Nanobody design against a DUF2849 domain-containing protein from Pseudomonadota

Target sequence: MAQQNHGPQMLTANRLRDGDVLYRKGSGWVLALAEGDVYADQASADAALAAAQAETVRNEFVAPYLFEVRVANGVITPVKEREIIRAAGPTVRADLGKQAGMVNV

Starting nanobody: QVQLQESGGGLVQAGGSLRLSCAASGSIDRIIVMGWYRQAPGKLRELVAAIALGGRLYYADSVKGRFTISRDNAKNTVYLQMNSLKAEDTAVYYCNAFAQVNYGVYDYWGQGTQVTVSS

The two are predicted to dock like this:
């Protein structure tokens, strides 16, 4: 059981087919960090994670996890560098990558 | 449990090359991202290179064109080929694996291997 103090959190996973980075929005996924839901409290974050974990049986995305963000002046910034890099996306597929909107994984 | 073993560091002259290896062992369900960070004295740890699920590659701007990351998925091992080394590449290099184990996803770190580039 996690006992760490957390600021706001978001939920991410990887699309199974191509490894693209996904962010949770409602019961779906978006490609852009800025479009994803931010969970202000641990209970809503944990509930979102549990729901996503139950969905992995469809083999559409893998390894959902929560990560900490800072929100200032409407800008969402991940705390850890790994999550900043993941949000920036791949240079090779930029023309196919992080567009706004809901996606089918 | 999960362990990362780095090898390949050492002392090398500027312009030279080194190849780092990092093997992940233990019960790992899936590696999400694996790669290398480095930390020079008095500086923050920075990402050097990583290879992610789906073969996605990431490099720090300061190493692009000089360093190449690759992996052997059968061995859960990544390699960093470091060419055209410069004094500013001197640092402790840490292997990192961000991996799923059972229901969780966790960071695992090696102990670090020193790379020293002499002029």
């Amino acid at each position: 059981m996690a006992q760490q103090n957390h600021g706001p959190q978001m939920l991410t996973a990887n699309r199974l087919r191509d490894g693209d980075v996904l962010y949770r929005k409602g019961s779906g996924w978006v490609l852009a960090l800025a479009e994803g839901d931010v969970y202000a409290d641990q209970a809503s974050a944990d509930a979102a994670l549990a729901a996503a974990q139950a969905e992995t049986v469809r083999n559409e995305f893998v390894a959902p996890y929560l990560f900490e963000v800072r929100v200032a002046n409407g800008v969402i910034t991940p705390v850890k560098e790994r999550e900043i890099i993941r949000a920036a996306g791949p240079t090779v597929r930029a023309d196919l990558g992080k567009q706004a909107g809901m996606v089918n994984v | 449990q999960v362990q990362l073993q780095e090898s390949g560091g050492g002392l090398v002259q500027a312009g030279g090359s080194l190849r780092l290896s990092c093997a992940a062992s233990g019960s790992i369900d899936r590696i999400i991202v694996m790669g290398w960070y480095r930390q020079a004295p008095g500086k923050l740890r920075e990402l050097v290179a990583a290879i992610a699920l789906g073969g996605r590659l990431y490099y720090a701007d300061s190493v692009k064109g000089r360093f190449t990351i690759s992996r052997d998925n059968a061995k859960n091992t990544v390699y960093l080929q470091m060419n055209s080394l410069k004094a500013e590449d001197t640092a402790v290099y840490y292997c990192n694996a961000f991996a799923q184990v059972n229901y969780g996803v966790y960071d695992y770190w090696g102990q670090g291997t020193q790379v020293t580039v002499s002029s």

The site combines a target helix bearing Arg82 and Ile85, strand residues Asn14 and Tyr65, and a loop containing Val62 and Ala63. At the start, the nanobody's CDR1 lies against that loop, while CDR2 reaches target Asn14, Asp20 and Ile85. CDR3 covers target Ala63 and Tyr65, hydrogen bonds to Gln53, and forms salt bridges with Lys80 and Arg82. Residues are numbered sequentially along each chain, without an antibody numbering scheme.

All structures and binding effects here are model predictions, and experiments might show something different. Each step mutates the running best, initially the starting nanobody, and is compared with it.

Step 1. N96W+F98Q ranks far lower than the start and is dropped. In CDR3, Phe98 originally rests against target Tyr65 and Arg82, while Asn96 only grazes Arg82. The variant has no reliable placement on the target. Losing the aromatic ring or crowding in a tryptophan could each be responsible.

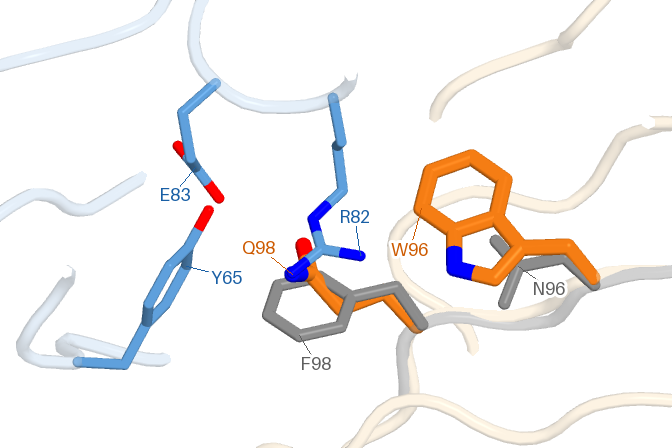
F98Q+N96W laid onto the earlier pose, with old side chains in gray, new ones in orange, and target Tyr65, Arg82 and Glu83 in blue. Only one of the repeated predictions is pictured each time, with dashes for its possible hydrogen bonds; the text follows the consensus of the predictions, so the two can differ.

Step 2. With R30I+A99V, predicted affinity rises, and the pair becomes the running best. Ile30 in CDR1 keeps the contact that arginine makes with target Val62, plausibly as a better match for a nonpolar partner. CDR3 position 99 has no lasting contact before or after. As the nanobody resettles, its Ile32 gains target Tyr65 and its Val105 loses target Ala63. Neither mutation can be credited separately.

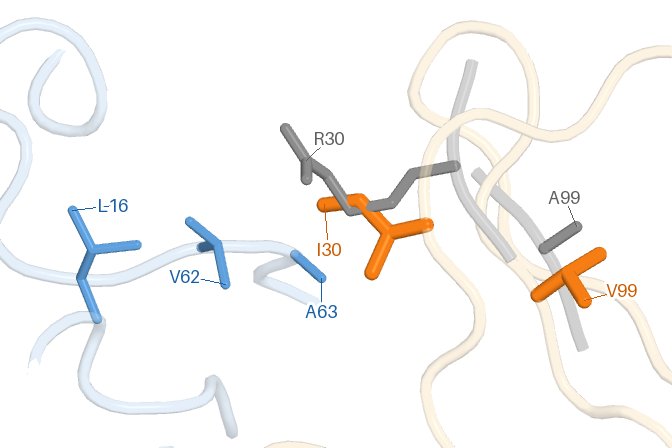
R30I+A99V with target Leu16, Val62 and Ala63.

Step 3. L57T+D107E is far inferior by the score and is discarded. In the running best, CDR2 Leu57 shares a backbone hydrogen bond with target Thr91 and leans on Val92, while CDR3 Asp107 forms a salt bridge with target Arg82. No dependable complex is predicted for the variant. Threonine branches close to the backbone and glutamate moves the charge outward, so either contact could be disturbed.

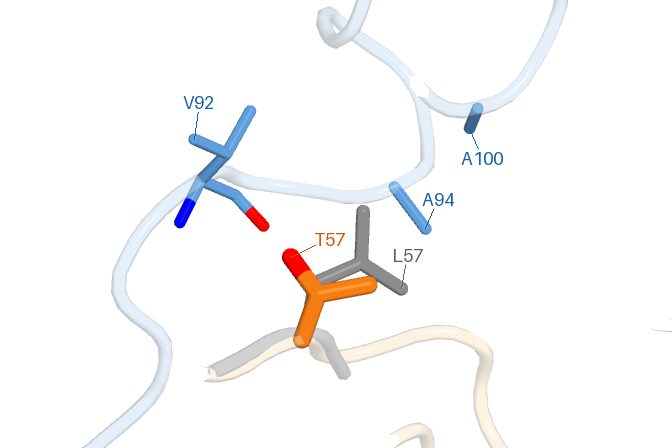
L57T laid onto the earlier pose, with target Val92, Ala94 and Ala100.

Step 4. G54S+Y59L ranks worse, leaving the running best unchanged. In CDR2, Gly54 only brushes target Asp18 and Gly19. Ser54 makes fuller contact with Gly19, as does the nanobody's Leu53 after a shift in position. However, Leu59 loses both the packing and the backbone hydrogen bond that Tyr59 has with target Thr91. That loss may outweigh the gains, though replacing a flexible glycine could also cost something.

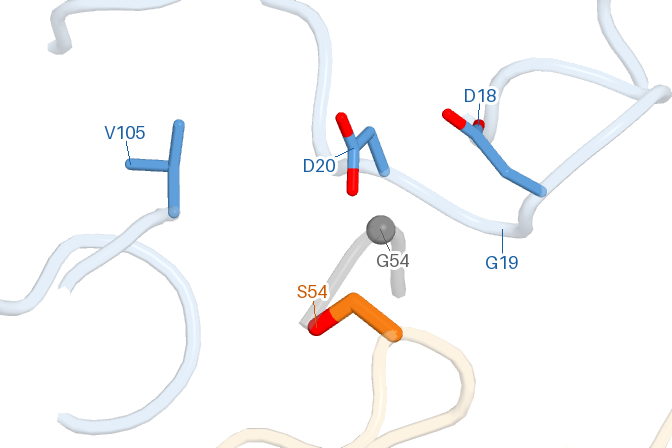
G54S with target Asp18, Gly19, Asp20 and Val105.

Step 5. For Y58D+F98I, predicted affinity falls steeply, and neither mutation is kept. The pair removes CDR2 Tyr58 from target Ile85 and CDR3 Phe98 from target Tyr65 and Arg82, and the resulting binding geometry is uncertain. Aspartate is a poor partner for isoleucine's hydrocarbon, and isoleucine lacks phenylalanine's flat face, so both changes are suspect.

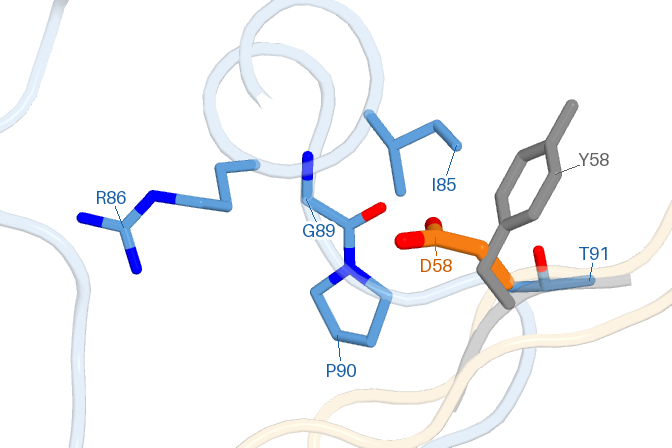
Y58D laid onto the earlier pose, with target Ile85, Arg86, Gly89, Pro90 and Thr91.

Step 6. L57Y ranks higher and is carried forward. Where Leu57 contacts target Val92 and bonds to the Thr91 backbone, Tyr57 spreads across Pro90, Thr91 and Val92, and its backbone bond moves to Pro90. The interface rearranges: nanobody Gly55 gains a backbone bond with target Val92, and nanobody Ile32 and Val33 reach target Arg86. Meanwhile nanobody Val33, Leu47 and Arg56 lose target Arg82, Ile85 and Pro90, respectively. The gain belongs to this mutation, and may come from the ring's broader coverage in this arrangement.

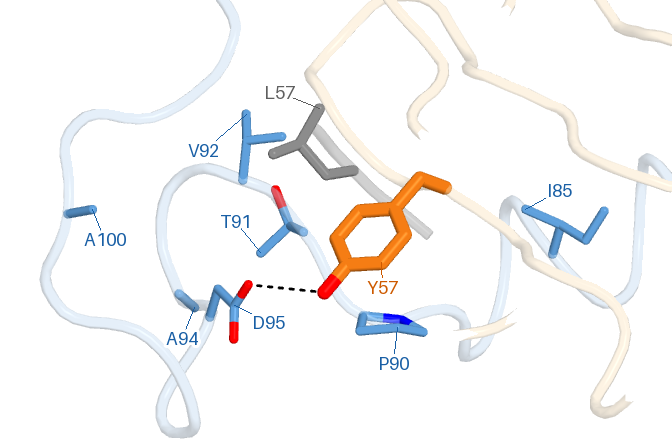
L57Y with target Ile85, Pro90, Thr91, Val92, Ala94, Asp95 and Ala100.

Step 7. I30R+Y57I ranks far worse and is set aside. The restored Arg30 still meets target Val62, but Ile57 holds none of the tyrosine's contacts with target Pro90, Thr91 and Val92. Nanobody Gly55 also loses its backbone bond to target Val92, and nanobody Arg56 loses its packing and hydrogen bond with target Arg86. The visible damage is in CDR2, which points toward Ile57 without clearing Arg30.

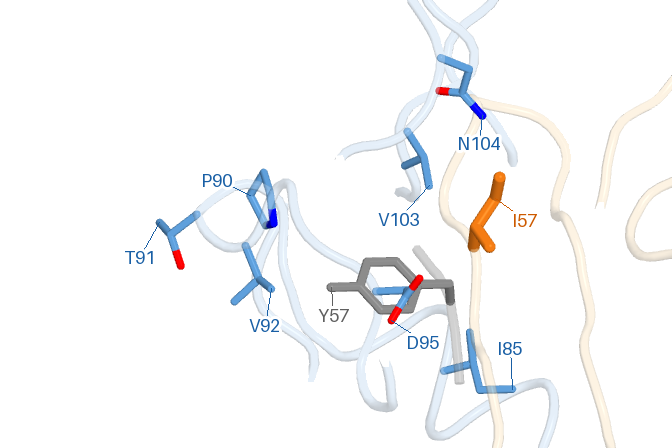
Y57I with target Ile85, Pro90, Thr91, Val92 and Asp95 among the residues drawn.

Step 8. A52L+Q100F is superior by the score and becomes the running best. In CDR2, Ala52 scarcely reaches target Arg86, whereas Leu52 sits against both Ile85 and Arg86. In CDR3, Phe100 extends the glutamine's contact with target Ala63 to Pro64. Both add nonpolar surface, a likely benefit whose shares cannot be separated. The nanobody moves again, with Val33 regaining target Arg82 and Arg56 regaining target Pro90. Its Ile32 and Arg56 no longer lie against target Arg86, its Gly55 loses the bond to target Val92, and its Tyr57 now only skims target Thr91 and Val92.

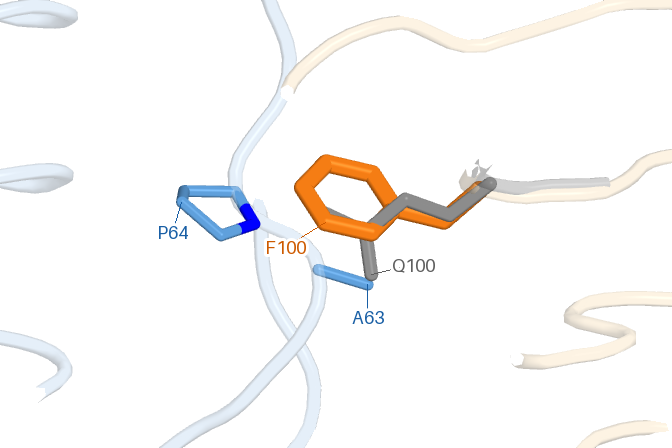
Q100F with target Ala63 and Pro64.

Step 9. Predicted affinity falls with V33D+Y59Q, so the running best stands. CDR1 Val33 nestles against target Arg82 and Arg86, and Asp33 trades this for a salt bridge with Arg82. CDR2 position 59 loses a faint contact with target Val92, and nanobody Leu52 slips off target Ile85. The new charge pair may not repay the lost packing and the cost of stripping water from aspartate, although Gln59 could contribute to the decline.

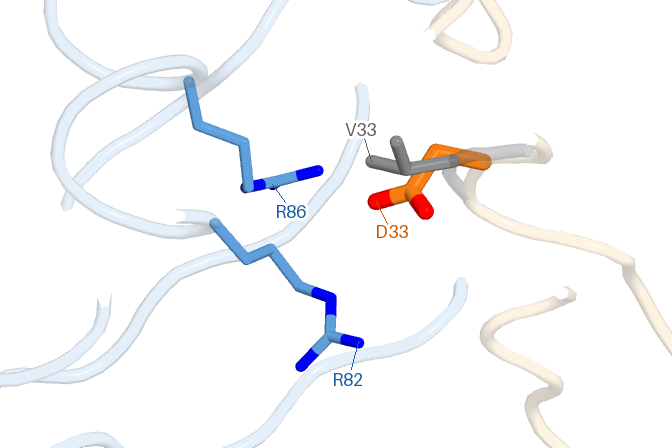
V33D with target Arg82 and Arg86.

Step 10. Y57P+Y103L ranks about level with the running best and is not adopted. Pro57 gives up the tyrosine's marginal contacts with target Thr91 and Val92. In CDR3, Tyr103 lies against target Gln53 and bonds to it through the nanobody backbone, whereas Leu103 only grazes it. Nanobody Leu53 gains target Gly19, while nanobody Leu52 loses target Ile85. Neither tyrosine appears essential in this arrangement, unless gains and losses cancel.

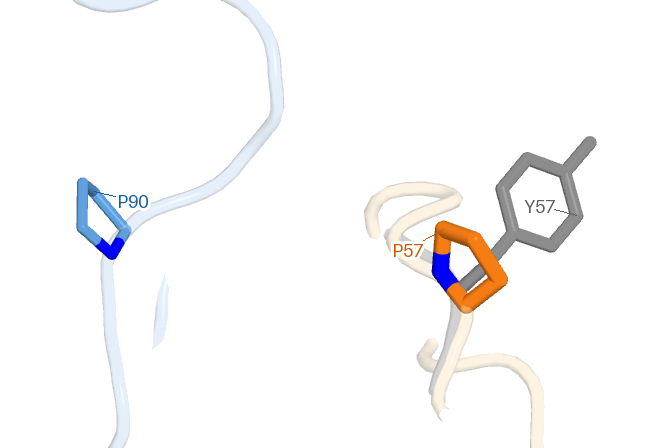
Y57P with target Pro90.

Step 11. Y57I+F98L ranks much lower and is rejected. Ile57 loses the light touch on target Thr91 and Val92, but Leu98 still meets target Tyr65 and Arg82, and nanobody Asn96 gains a hydrogen bond to Arg82. These contacts do not explain so large a drop. Leucine may fit less well than a ring, or isoleucine may distort CDR2, a possibility that also fits step 7.

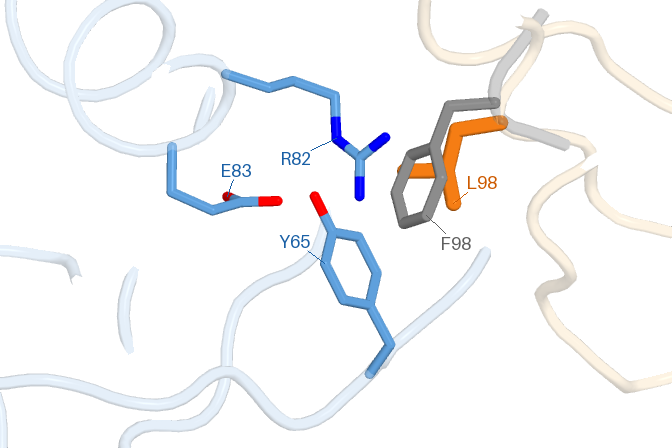
F98L with target Tyr65, Arg82 and Glu83.

Step 12. F98D is inferior by the score, and Phe98 stays. Asp98 still touches target Arg82, without a salt bridge, and loses target Tyr65. The nanobody shifts so that Phe100 picks up target Tyr65, Ile32 reaches target Arg86, and the Leu53 backbone bonds to target Asn14. In CDR1, however, Ile30, Ile32 and Val33 lose target Val62, Ala63 and Arg82, respectively. This single mutation suggests that the ring both fills its own site and helps keep CDR1 seated.

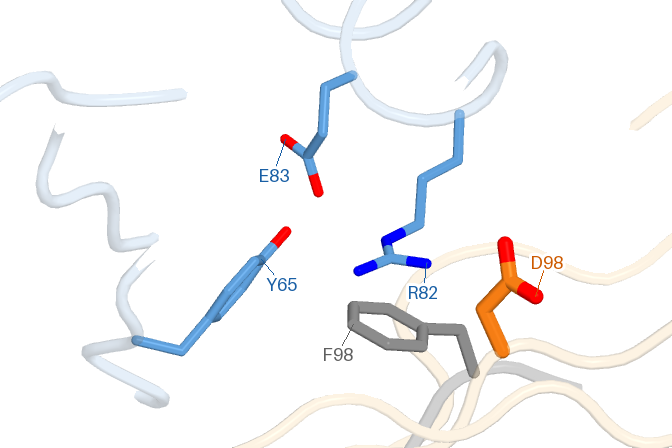
F98D with target Tyr65, Arg82 and Glu83.

Step 13. L53A+R56Y ranks worse and is not retained. Shortening CDR2 Leu53 to alanine reduces its packing against target Asn14 to glancing contacts with Asn14 and Gly19. Arg56 lies along target Gly89 and Pro90, while Tyr56 contacts Pro90 and Arg93 and hydrogen bonds to Asp20. Nanobody Ile32 also gains target Arg86. Uncovering Asn14 or losing the arginine may cost more than these additions supply.

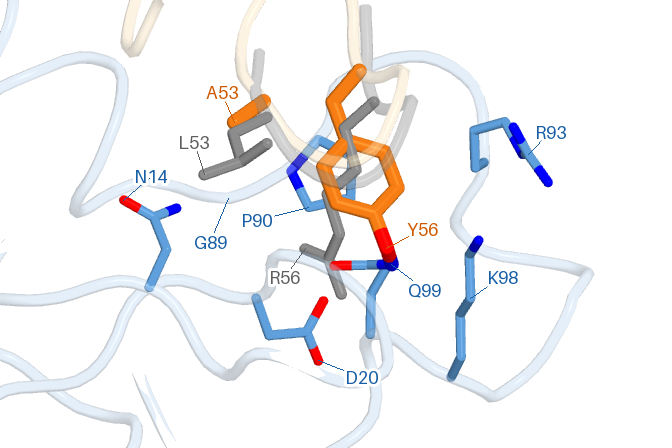
R56Y+L53A with target Asn14, Asp20, Gly89, Pro90, Arg93, Lys98 and Gln99.

Step 14. G104R leaves predicted affinity essentially unchanged, and the running best keeps its glycine. Neither residue at this CDR3 position engages the target consistently. The arginine probably remains in solvent, where its charge has little effect on the interface.

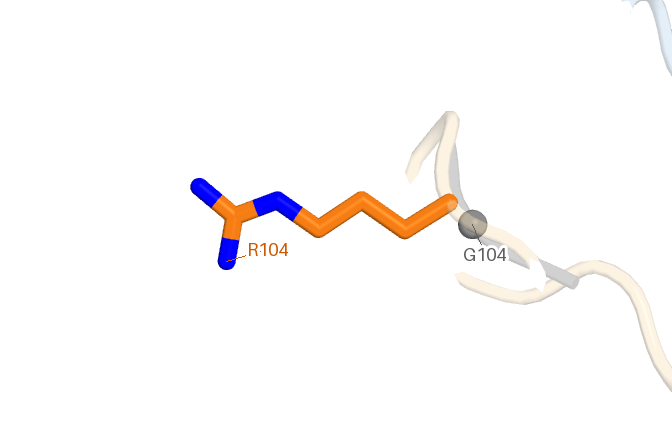
G104R, with no target residue near enough to be drawn.

Step 15. Y57F+Y59H ranks roughly the same and is not carried forward. Nanobody Tyr57 only skims target Thr91 and Val92, and nanobody Tyr59 only skims Val92. Neither replacement keeps a persistent contact. These CDR2 side chains now seem peripheral, with little for their hydroxyl groups to contribute.

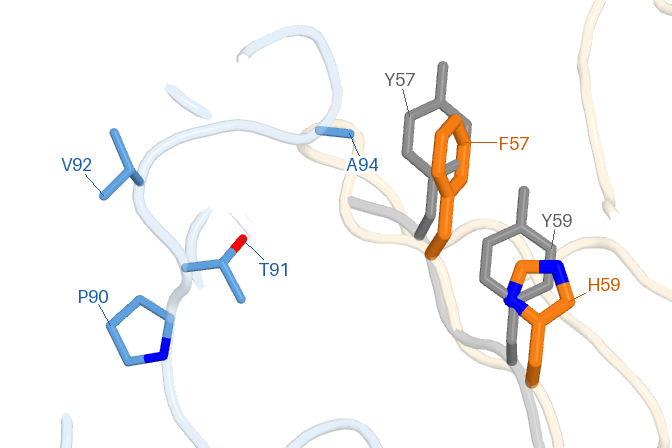
Y57F+Y59H with target Pro90, Thr91, Val92 and Ala94.

Step 16. With V33I+D107E, predicted affinity falls, and both mutations are dropped. Ile33 keeps target Arg82 but loses Arg86, which nanobody Ile32 picks up as the complex adjusts. Glu107 preserves the aspartate's salt bridge with target Arg82. Each mutation adds just one carbon, so the fit around Arg82 may be sensitive to size, though the cost cannot be assigned to either position.

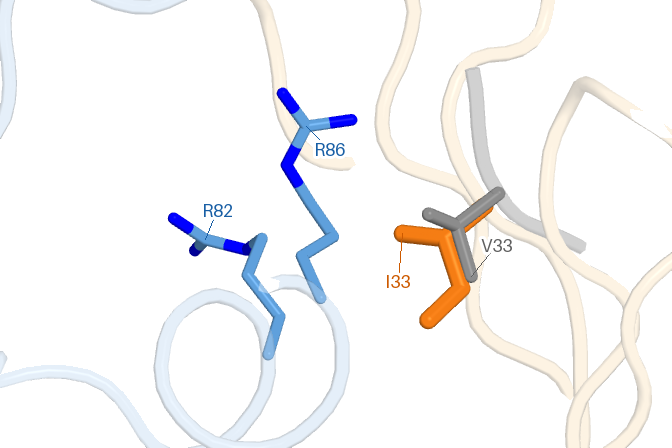
V33I with target Arg82 and Arg86.

Step 17. D107R ranks far lower, so Asp107 remains. The mutation replaces the acidic partner of target Arg82 with another positive charge, and the model finds no convincing way to seat the nanobody. A lost salt bridge, compounded by repulsion from target Arg82 and nearby Lys80, is the likely explanation.

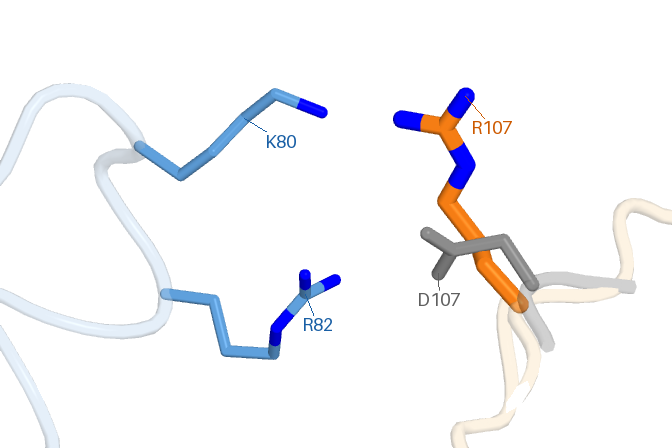
D107R laid onto the earlier pose, with target Lys80 and Arg82.

Step 18. Y103F+D107T is far inferior by the score and is discarded. The nanobody adopts a different orientation. Phe103 leaves target Gln53 and only brushes Tyr65, Arg82 and Glu83, while Thr107, without the salt bridge to Arg82, ends up loosely beside target Asn14 and Gly19. Since position 103 tolerates leucine in step 10, losing the acid is the likelier cause, although this pair does not isolate it.

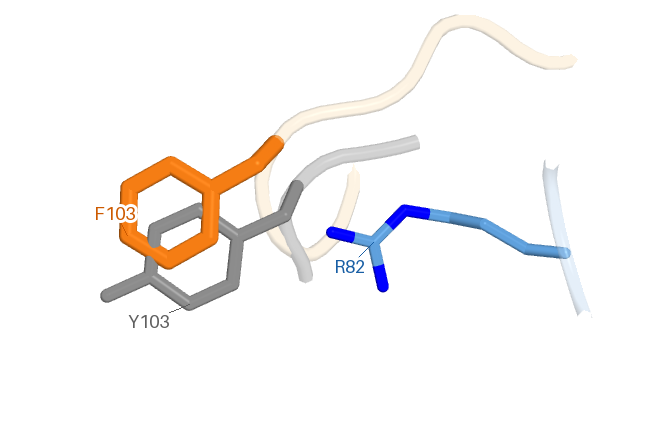
Y103F with target Arg82, the old binder laid onto the new pose.

Step 19. Y57R ranks about even with the running best and is not kept. Arg57 lacks the tyrosine's slight contacts with target Thr91 and Val92, and a shift takes nanobody Leu52 off target Ile85. Together with the proline and phenylalanine variants, this suggests that the tyrosine matters less after the rearrangement in step 8.

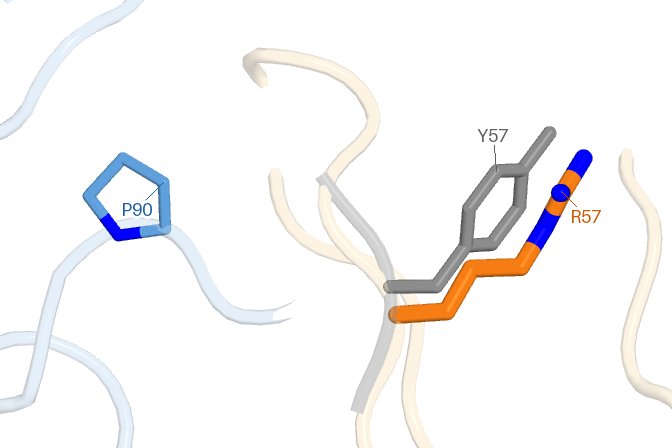
Y57R with target Pro90.

The overall best is the design from step 8, carrying R30I+A52L+L57Y+A99V+Q100F. It ranks far higher than the start, and its interface is predicted with confidence.

Final nanobody: QVQLQESGGGLVQAGGSLRLSCAASGSIDIIIVMGWYRQAPGKLRELVAAILLGGRYYYADSVKGRFTISRDNAKNTVYLQMNSLKAEDTAVYYCNAFVFVNYGVYDYWGQGTQVTVSS

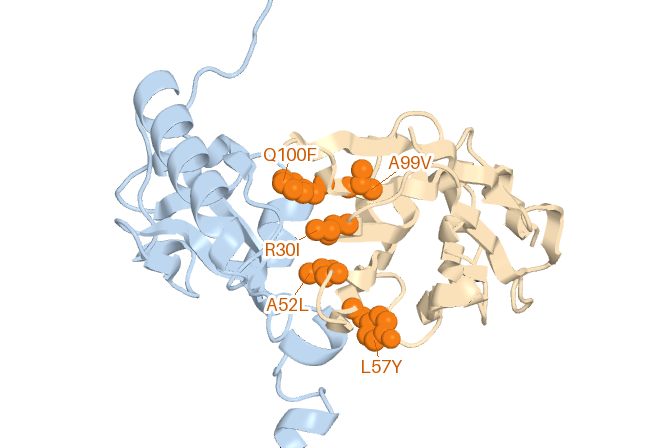
The whole final complex, with the target in pale blue, the nanobody in pale orange, and side chains that differ from the start as orange spheres.

The predictions favor a mostly nonpolar interface with an acid opposite target Arg82. The clearest evidence, from single mutations, supports nanobody Asp107 for that salt bridge and Phe98 against target Tyr65 and Arg82. Every variant altering either position ranks lower, even when glutamate or leucine preserves the contacts, although those substitutions come paired with others.

Around this center, the predictions favor hydrophobic side chains along the target's Val62 to Tyr65 stretch: nanobody Ile30, Ile32, Phe100 and Val105. The target helix takes compact nanobody Val33 against Arg82 and Arg86, Leu52 against Ile85 and Arg86, and Tyr58 and framework Leu47 against Ile85. Nanobody Leu53 covers target Asn14, and nanobody Arg56 lies along target Gly89 and Pro90. These preferences rest on paired mutations or on modelled contacts alone.

Nanobody position 104 tolerates arginine, position 103 appears to accept leucine, and position 57 accepts several side chains in the final arrangement. The predictions argue against a basic or neutral residue at 107, losing the ring at 98, or exchanging packing for charge at 33. They also suggest avoiding isoleucine and threonine at 57, since these beta-branched residues appear only in variants that rank far lower, though always alongside a second mutation.